# Minibinder variants against a Nitrospirota four helix bundle protein

The target was a four helix bundle protein from Nitrospirota.

Target sequence: MPELPDELIRTNAILDEYVKIHDSIFKFSWRKALSSVPGLFKTTDFGAHFIDLDRLVTKLAAISAALKAEPGALEGSHHYTEALLETIRALRDICRRFYEQSQGDLGKYPMAEYHTDLKTYEVLMNKCQGLGAALNQRIRNTQVEPEG

Starting binder sequence: MDDEFELEQFKKFKKLQRFAVYVIGLLFKAQFAGIEVDAEIKFKREDGELKLKVEIELETKNGEIDIDLELTPENGVKKAEKLEERLEKILKSQ

The predicted pose of the binder on its target:
């Protein structure tokens, strides 16, 4: 059975960290939906989230560069990694805006701008999920023998 | 294969997840404007339908306001927009 490339293993670890940050901000996950556990609204440190997400962006940019330079990289892996990178950047930038607003009136984040940023983030999340699903299907197809 | 049922449920979950993200963001903005906010968000399954139930308590200078929302994949945009309008009115009255 083929093993996942190290770049994809590291990308999945970054995805897991990103999802934990997203779920901690927005208070629910598929796991909570299945278990009927409510999400409780509470204060969060948007400055710390910005720092953590920015670190993930840096790591993922390096992985994306490595995949782009790799002649035998699995088809679609670079596109998926770039889509995840853009998704994490979008959340990072929202966290920066929330943090700035929390620090003073001059840094207000108008609802119309938040609405626009959220639509952009939603589009990026959907693109990332689609590319991830396609990549997973390619991995499964390489594991199926042509003749049984 | 009977994967179509699971895909349909996942799509409904994704819609409700988007509505929750929108609602939570609105609550953070109210909190930054000085309103004390408590809220609970829960997925519910009733009669085969997935719903997002949101219970909100706001402590304003004019007293406590309780808001209960029940969002479905079909009505979630409209209900989230009405919450935004209501919060803007409350903030203007502060």
């Amino acid at each position: 059975m083929p093993e996942l490339p190290d770049e994809l293993i590291r990308t999945n670890a970054i995805l897991d960290e990103y999802v934990k940050i997203h779920d901690s901000i927005f208070k629910f996950s598929w796991r909570k939906a299945l278990s009927s556990v409510p999400g409780l609204f509470k204060t969060t440190d948007f400055g710390a989230h910005f720092i953590d997400l920015d670190r993930l962006v840096t790591k993922l940019a390096a992985i994306s560069a490595a995949l782009k330079a790799e002649p035998g990289a699995l088809e679609g892996s670079h596109h998926y990694t770039e889509a995840l990178l853009e998704t994490i950047r979008a959340l990072r930038d929202i966290c920066r805006r929330f943090y700035e607003q929390s620090q003073g009136d001059l840094g207000k984040y108008p609802m119309a701008e938040y609405h626009t940023d959220l639509k952009t983030y939603e589009v990026l999340m959907n693109k990332c999920q689609g590319l991830g699903a396609a990549l997973n299907q390619r991995i499964r197809n390489t594991q199926v023998e042509p003749e049984g | 294969m009977d994967d179509e049922f699971e895909l349909e449920q996942f799509k409904k979950f994704k819609k409700l997840q988007r509505f929750a993200v929108y609602v939570i963001g609105l609550l953070f903005k109210a909190q930054f404007a000085g309103i004390e906010v408590d809220a609970e968000i829960k997925f519910k399954r009733e009669d085969g339908e997935l719903k997002l139930k949101v219970e909100i308590e706001l402590e304003t200078k004019n007293g406590e306001i309780d808001i209960d929302l029940e969002l479905t994949p079909e009505n979630g945009v409209k209900k989230a927009e009405k919450l935004e309008e209501r919060l803007e009115k409350i903030l203007k009255s502060q």

All structures and binding outcomes here were predicted by computation, not measured.

## Binder helix 1 near target Phe41 and Phe98

The first design put lysine in place of Phe28, which lay against target Phe41, Thr44 and Phe46. The substitution was predicted to impair binding severely, and the starting design remained the current lead. No reliable bound structure emerged, probably because a charged amine suited this largely aromatic patch poorly.

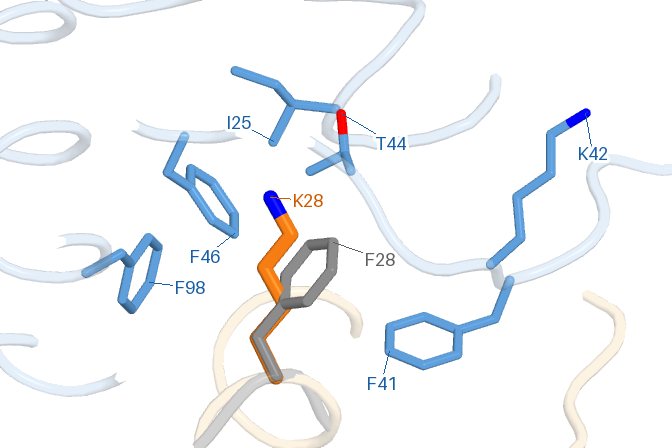
Lysine (orange) in place of binder Phe28 (gray), overlaid on the earlier pose, with target residues including Phe41, Thr44 and Phe46 in blue. Each close-up shows one of several predicted models, with close polar atoms joined by dashes; only those that persist from model to model count as bonds in the text.

Next came aspartate in place of Lys29, which touched target Phe98 and Met111 and hydrogen-bonded to Gln101 and the Tyr109 backbone. Set against the current lead, its predicted binding was far inferior. The binder could not be placed with confidence. Aspartate likely brought charge close to nonpolar groups while lacking lysine's long hydrocarbon stem to cover them.

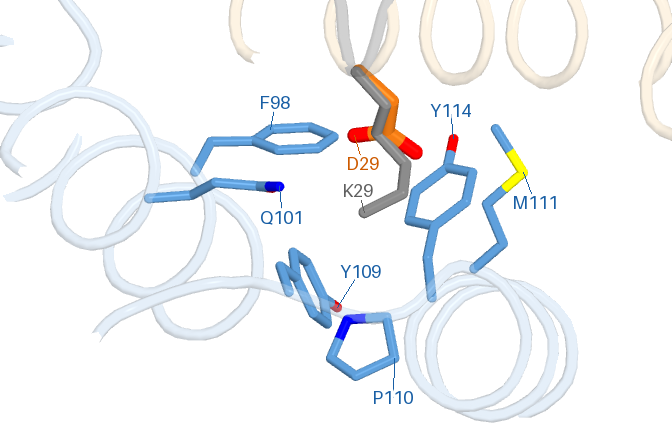
Aspartate in place of binder Lys29, overlaid on the earlier pose near target Phe98, Gln101, Tyr109 and Met111.

Phenylalanine in place of Leu27 enlarged a side chain that rested on target Phe41. This binder was expected to stick far worse than the current lead. Its position on the target was uncertain, so contacts offered no explanation, though the rigid ring may have fitted poorly.

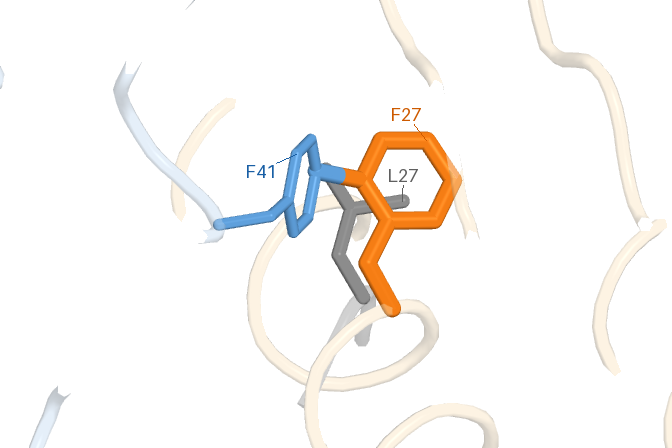
Phenylalanine in place of binder Leu27, beside target Phe41.

## Binder strand 1 and the target loop

One design combined alanine in place of Val37, lysine in place of Glu40 and glutamine in place of Ile41. On the target, the valine had touched Phe41, the glutamate Pro38 and Leu40, and the isoleucine Gly39, through a hydrogen bond between backbones. Prediction placed the design about level with the current lead, and it was not kept.

The binder shifted: its Ala37 grazed target Thr43, its Lys40 kept the glutamate's partners, and its Gln41 held the backbone bond while reaching target Phe41. Helix 1 gained a salt bridge to target Glu122 but lost packing on target Phe28. Reliance on backbone pairing may explain the strand's tolerance.

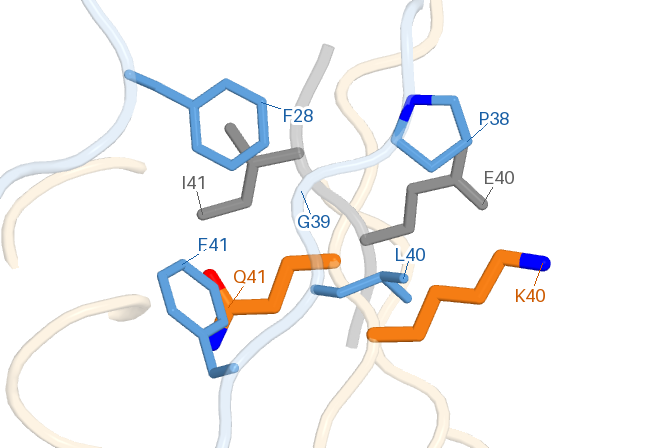
Lysine in place of binder Glu40 and glutamine in place of Ile41, near target Pro38, Gly39, Leu40 and Phe41.

## Along binder helix 1

The next design had threonine in place of Tyr22, leucine in place of Phe28 and, on helix 2, tyrosine in place of Glu84. The old tyrosine had contacted target His115 and Leu118, the phenylalanine target Phe41, Thr44 and Phe46, and the glutamate target Met111. With these substitutions, the modelled hold loosened greatly. No dependable complex was obtained. Losing two interface rings was a plausible cause, but no single substitution could be blamed.

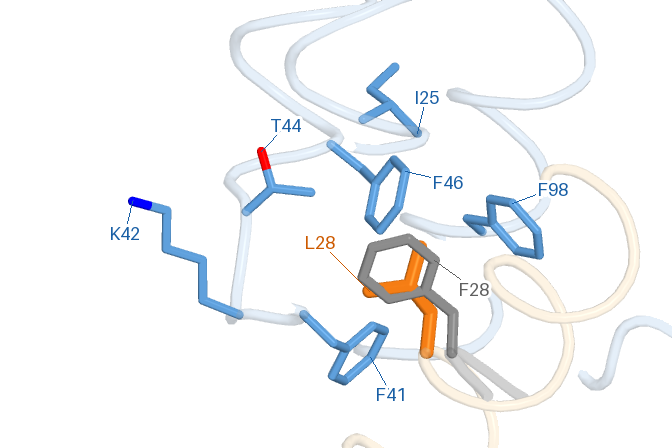
Leucine in place of binder Phe28, overlaid on the earlier pose near target Phe41, Thr44, Phe46 and Phe98.

Phenylalanine in place of Lys29 replaced the side chain that lay on target Phe98 and Met111 and hydrogen-bonded to Gln101 and Tyr109. In this binder, it improved predicted binding, and the design became the current lead. The ring nestled among target Phe98, Gln101, Tyr109, Met111 and Tyr114. Filling this aromatic pocket apparently outweighed the lost hydrogen bonds.

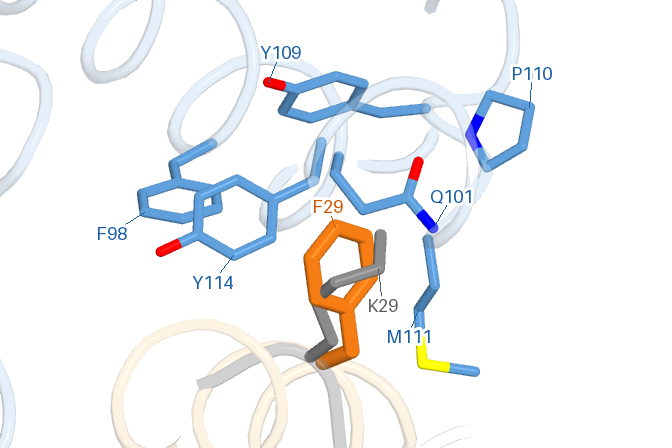
Phenylalanine in place of binder Lys29, among target Phe98, Gln101, Tyr109, Met111 and Tyr114.

That lead received methionine in place of Gln17, glutamate in place of Tyr22 and, on strand 1, serine in place of Ala39. The glutamine had only brushed target Trp30, and the alanine target Gly39 to Phe41, while the tyrosine met target His115 and Leu118, hydrogen-bonding to the histidine. Compared with the current lead, computed binding was far inferior.

The binder moved, losing contacts with target Phe26, Ala33 and Leu34. Its Met17 met target Tyr18, Val19 and His22, its Glu22 touched target Leu118 and made a backbone hydrogen bond to target Tyr114, and its Ser39 skimmed target Phe28 and Ser29. The new arrangement seemingly could not repay the packing it displaced.

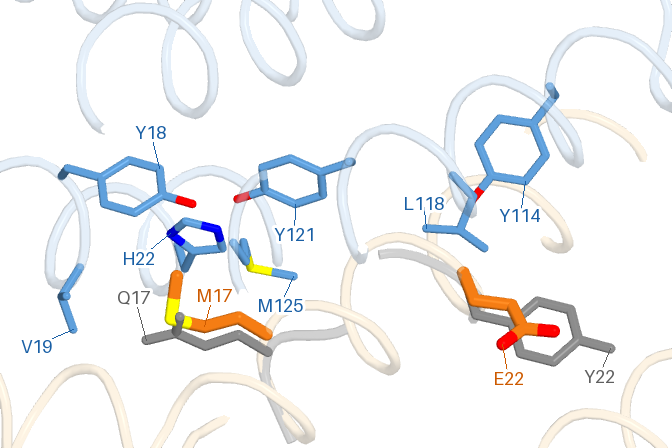
Methionine in place of binder Gln17 and glutamate in place of Tyr22, with the old binder overlaid on the new pose near target Tyr18, His22, Tyr114 and Leu118.

Alanine in place of Phe10 trimmed a residue with no persistent target contact. Prediction ranked this design above the current lead, and it was carried forward. The alanine made no lasting contact either. Binder Lys14 gained a hydrogen bond to target Gln129, while binder Phe13 and Phe43 left target Leu34. These changes did not clearly explain the gain, though alanine's preference for helices may have helped.

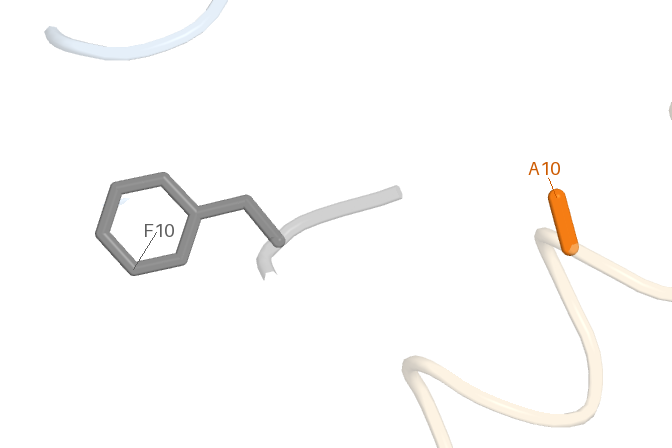
Alanine in place of binder Phe10, with the old binder overlaid on the new pose and no target residue close enough to draw.

## Around target Met111 to Glu122

Lysine in place of Val21 was combined with tryptophan in place of Tyr22 and valine in place of Phe43. The old valine had touched target Phe26 and Leu118, its backbone bonding to Tyr114. The tyrosine had met target His115 and Leu118, and the phenylalanine target Phe28 and Ala33. The predicted hold tightened, and all three substitutions passed into the current lead.

Binder Lys21 kept the valine's contacts, reached target His22 and formed a salt bridge with target Glu122. Binder Trp22 lay on target His115, and binder Val43 on target Phe28. Lysine plausibly suited a nonpolar surface with an acid at its edge, but its contribution was not isolated.

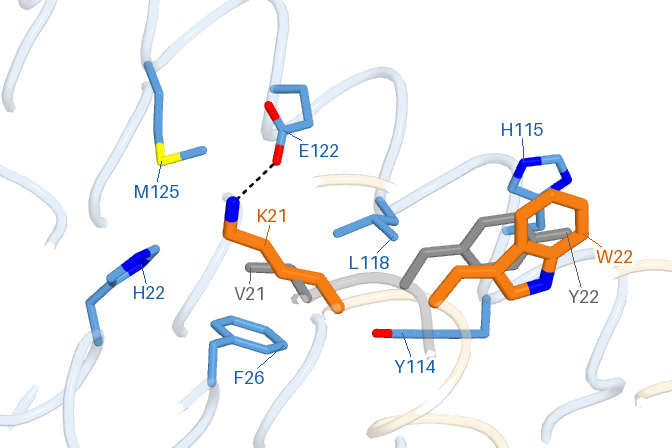
Lysine in place of binder Val21 and tryptophan in place of Tyr22, near target His22, Phe26, His115, Leu118 and Glu122.

Phenylalanine in place of Leu26 altered a contact with target Met111. The modelled grip became much looser than the current lead's. The ring still touched that methionine, as binder Trp22 now did, but binder Glu84 lost it. The added bulk may have disturbed neighbouring packing.

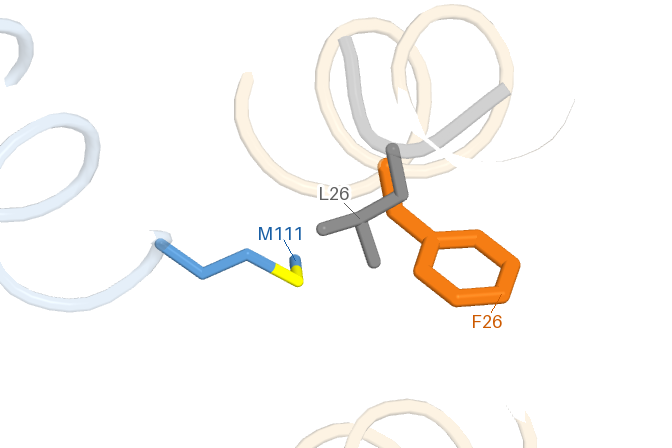
Phenylalanine in place of binder Leu26, beside target Met111.

## The target loop and neighbouring helices

Threonine in place of Glu40 shortened a strand residue that leaned on target Leu40. It had essentially no effect on predicted binding and was not retained. The threonine merely grazed target Gly39, suggesting that the earlier contact contributed little.

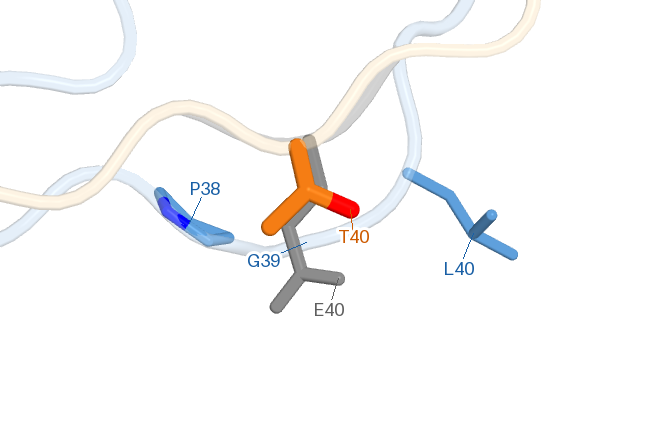
Threonine in place of binder Glu40, near target Pro38, Gly39 and Leu40.

Another design put alanine in place of Phe28, asparagine in place of Phe29 and serine in place of Glu88. On the target, the first ring had touched Phe41, Thr44, Phe46 and Phe98, the second had filled the pocket around Tyr109, and the helix 2 glutamate had met Met111. Against the current lead, predicted binding was far inferior.

Binder Ala28 retained target Phe46 and Phe98, binder Asn29 only hydrogen-bonded to target Gln101, and the serine had no stable partner. Lost aromatic packing was the likely cost, although the three effects were not separated.

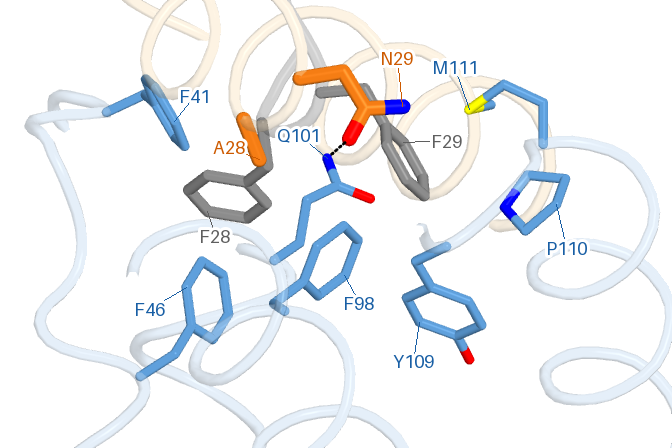
Alanine in place of binder Phe28 and asparagine in place of Phe29, near target Phe41, Phe46, Phe98 and Gln101.

Tyrosine in place of Leu26 again changed the residue resting on target Met111. This binder was predicted to stick much worse than the current lead. The tyrosine kept that contact and both touched and hydrogen-bonded to target His115, but binder Ala20, Lys21 and Gln31 each lost a partner. As with phenylalanine here, a ring probably unsettled the helix's fit.

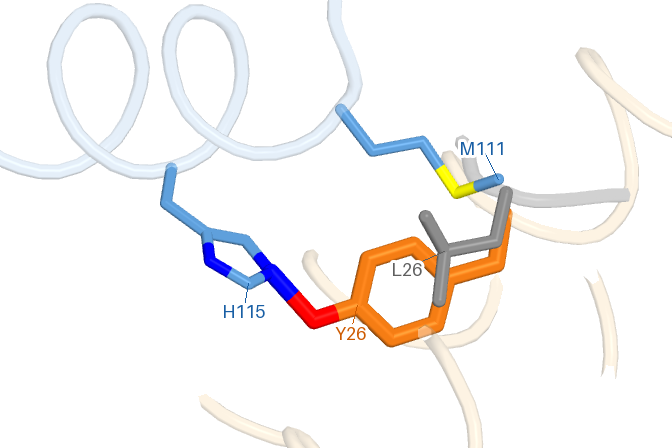
Tyrosine in place of binder Leu26, beside target Met111 and His115.

Leucine in place of Phe28 came with glutamine in place of Glu40 and methionine in place of Lys42. The ring had contacted target Phe41, Thr44, Phe46 and Phe98, and the strand residues target Leu40 and Pro38, respectively. Computation placed the design far below the current lead. Both strand contacts survived, but the leucine missed target Thr44, and binder Lys14 and Val43 lost contacts. Given the tolerance at binder position 40, ring loss seemed the likeliest cause, though unproven.

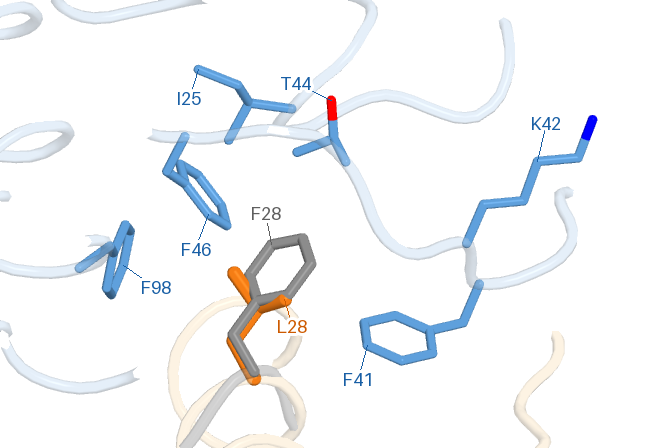
Leucine in place of binder Phe28, near target Phe41, Thr44, Phe46 and Phe98.

Arginine in place of Lys21 exchanged the residue that touched target His22, Phe26 and Leu118, bonded to Tyr114 and paired with Glu122. The expected hold was about unchanged, so the lysine stayed. Arginine reproduced those interactions and added packing against the glutamate, suggesting that either long, positive side chain could serve.

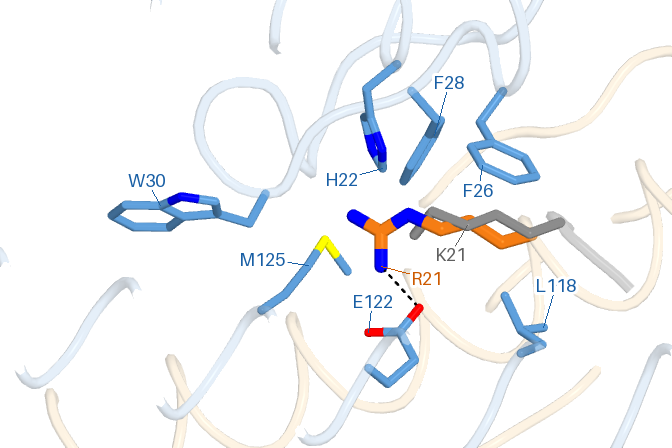
Arginine in place of binder Lys21, near target His22, Phe26, Leu118 and Glu122.

Proline in place of Leu27 changed a helix 1 contact with target Phe41. Introduced into the current lead, it was predicted to impair binding greatly. No trustworthy bound arrangement resulted. Proline lacks the backbone hydrogen-bond donor that a helix uses, so it probably distorted this segment.

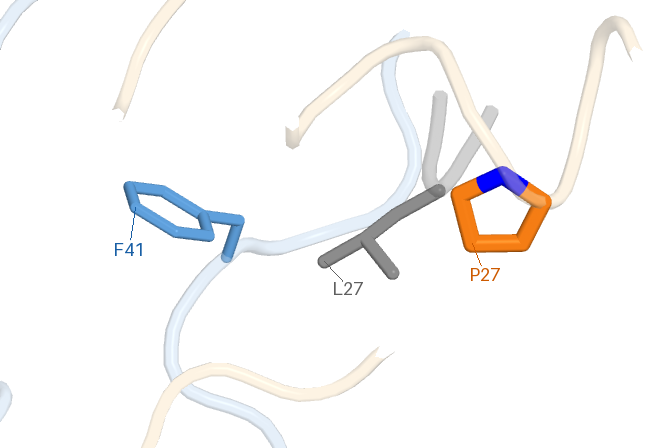
Proline in place of binder Leu27, beside target Phe41.

## The whole interface

The best design carried alanine in place of Phe10, lysine in place of Val21, tryptophan in place of Tyr22, phenylalanine in place of Lys29 and valine in place of Phe43. Its interface was modelled confidently, and its predicted binding was far better than the starting design's.

Final binder sequence: MDDEFELEQAKKFKKLQRFAKWVIGLLFFAQFAGIEVDAEIKVKREDGELKLKVEIELETKNGEIDIDLELTPENGVKKAEKLEERLEKILKSQ

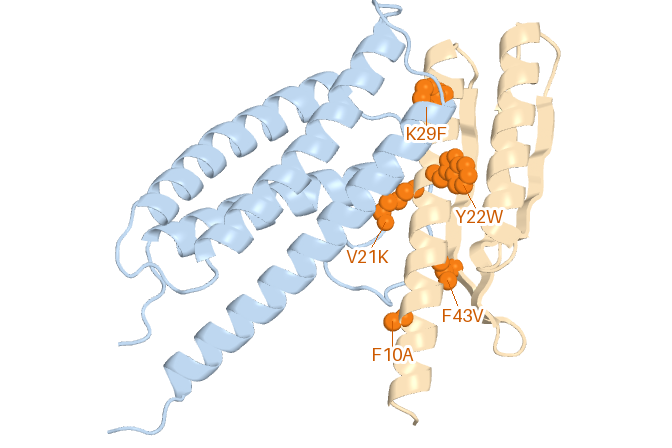
The final complex, with the target pale blue, the binder pale orange and side chains differing from the start as orange spheres.

The predictions favored phenylalanines at binder positions 28 and 29, facing target Phe41, Phe46, Phe98 and Tyr109, alongside the unvaried binder Phe32. They favored leucines at 26 and 27 and alanine at 10. Lysine or arginine at 21 paired with target Glu122, in a favored combination with tryptophan at 22 and valine at 43. Binder positions 39 and 41 held the target loop through their backbones, while position 40 accepted different polar side chains.

The choices to avoid in the binder, by these predictions, were lysine at 28, aspartate at 29, aromatic rings at 26, and phenylalanine or proline at 27. Smaller nonpolar residues at 28, asparagine at 29 and nonaromatic residues at 22 also fared poorly, although they were tested only alongside other substitutions.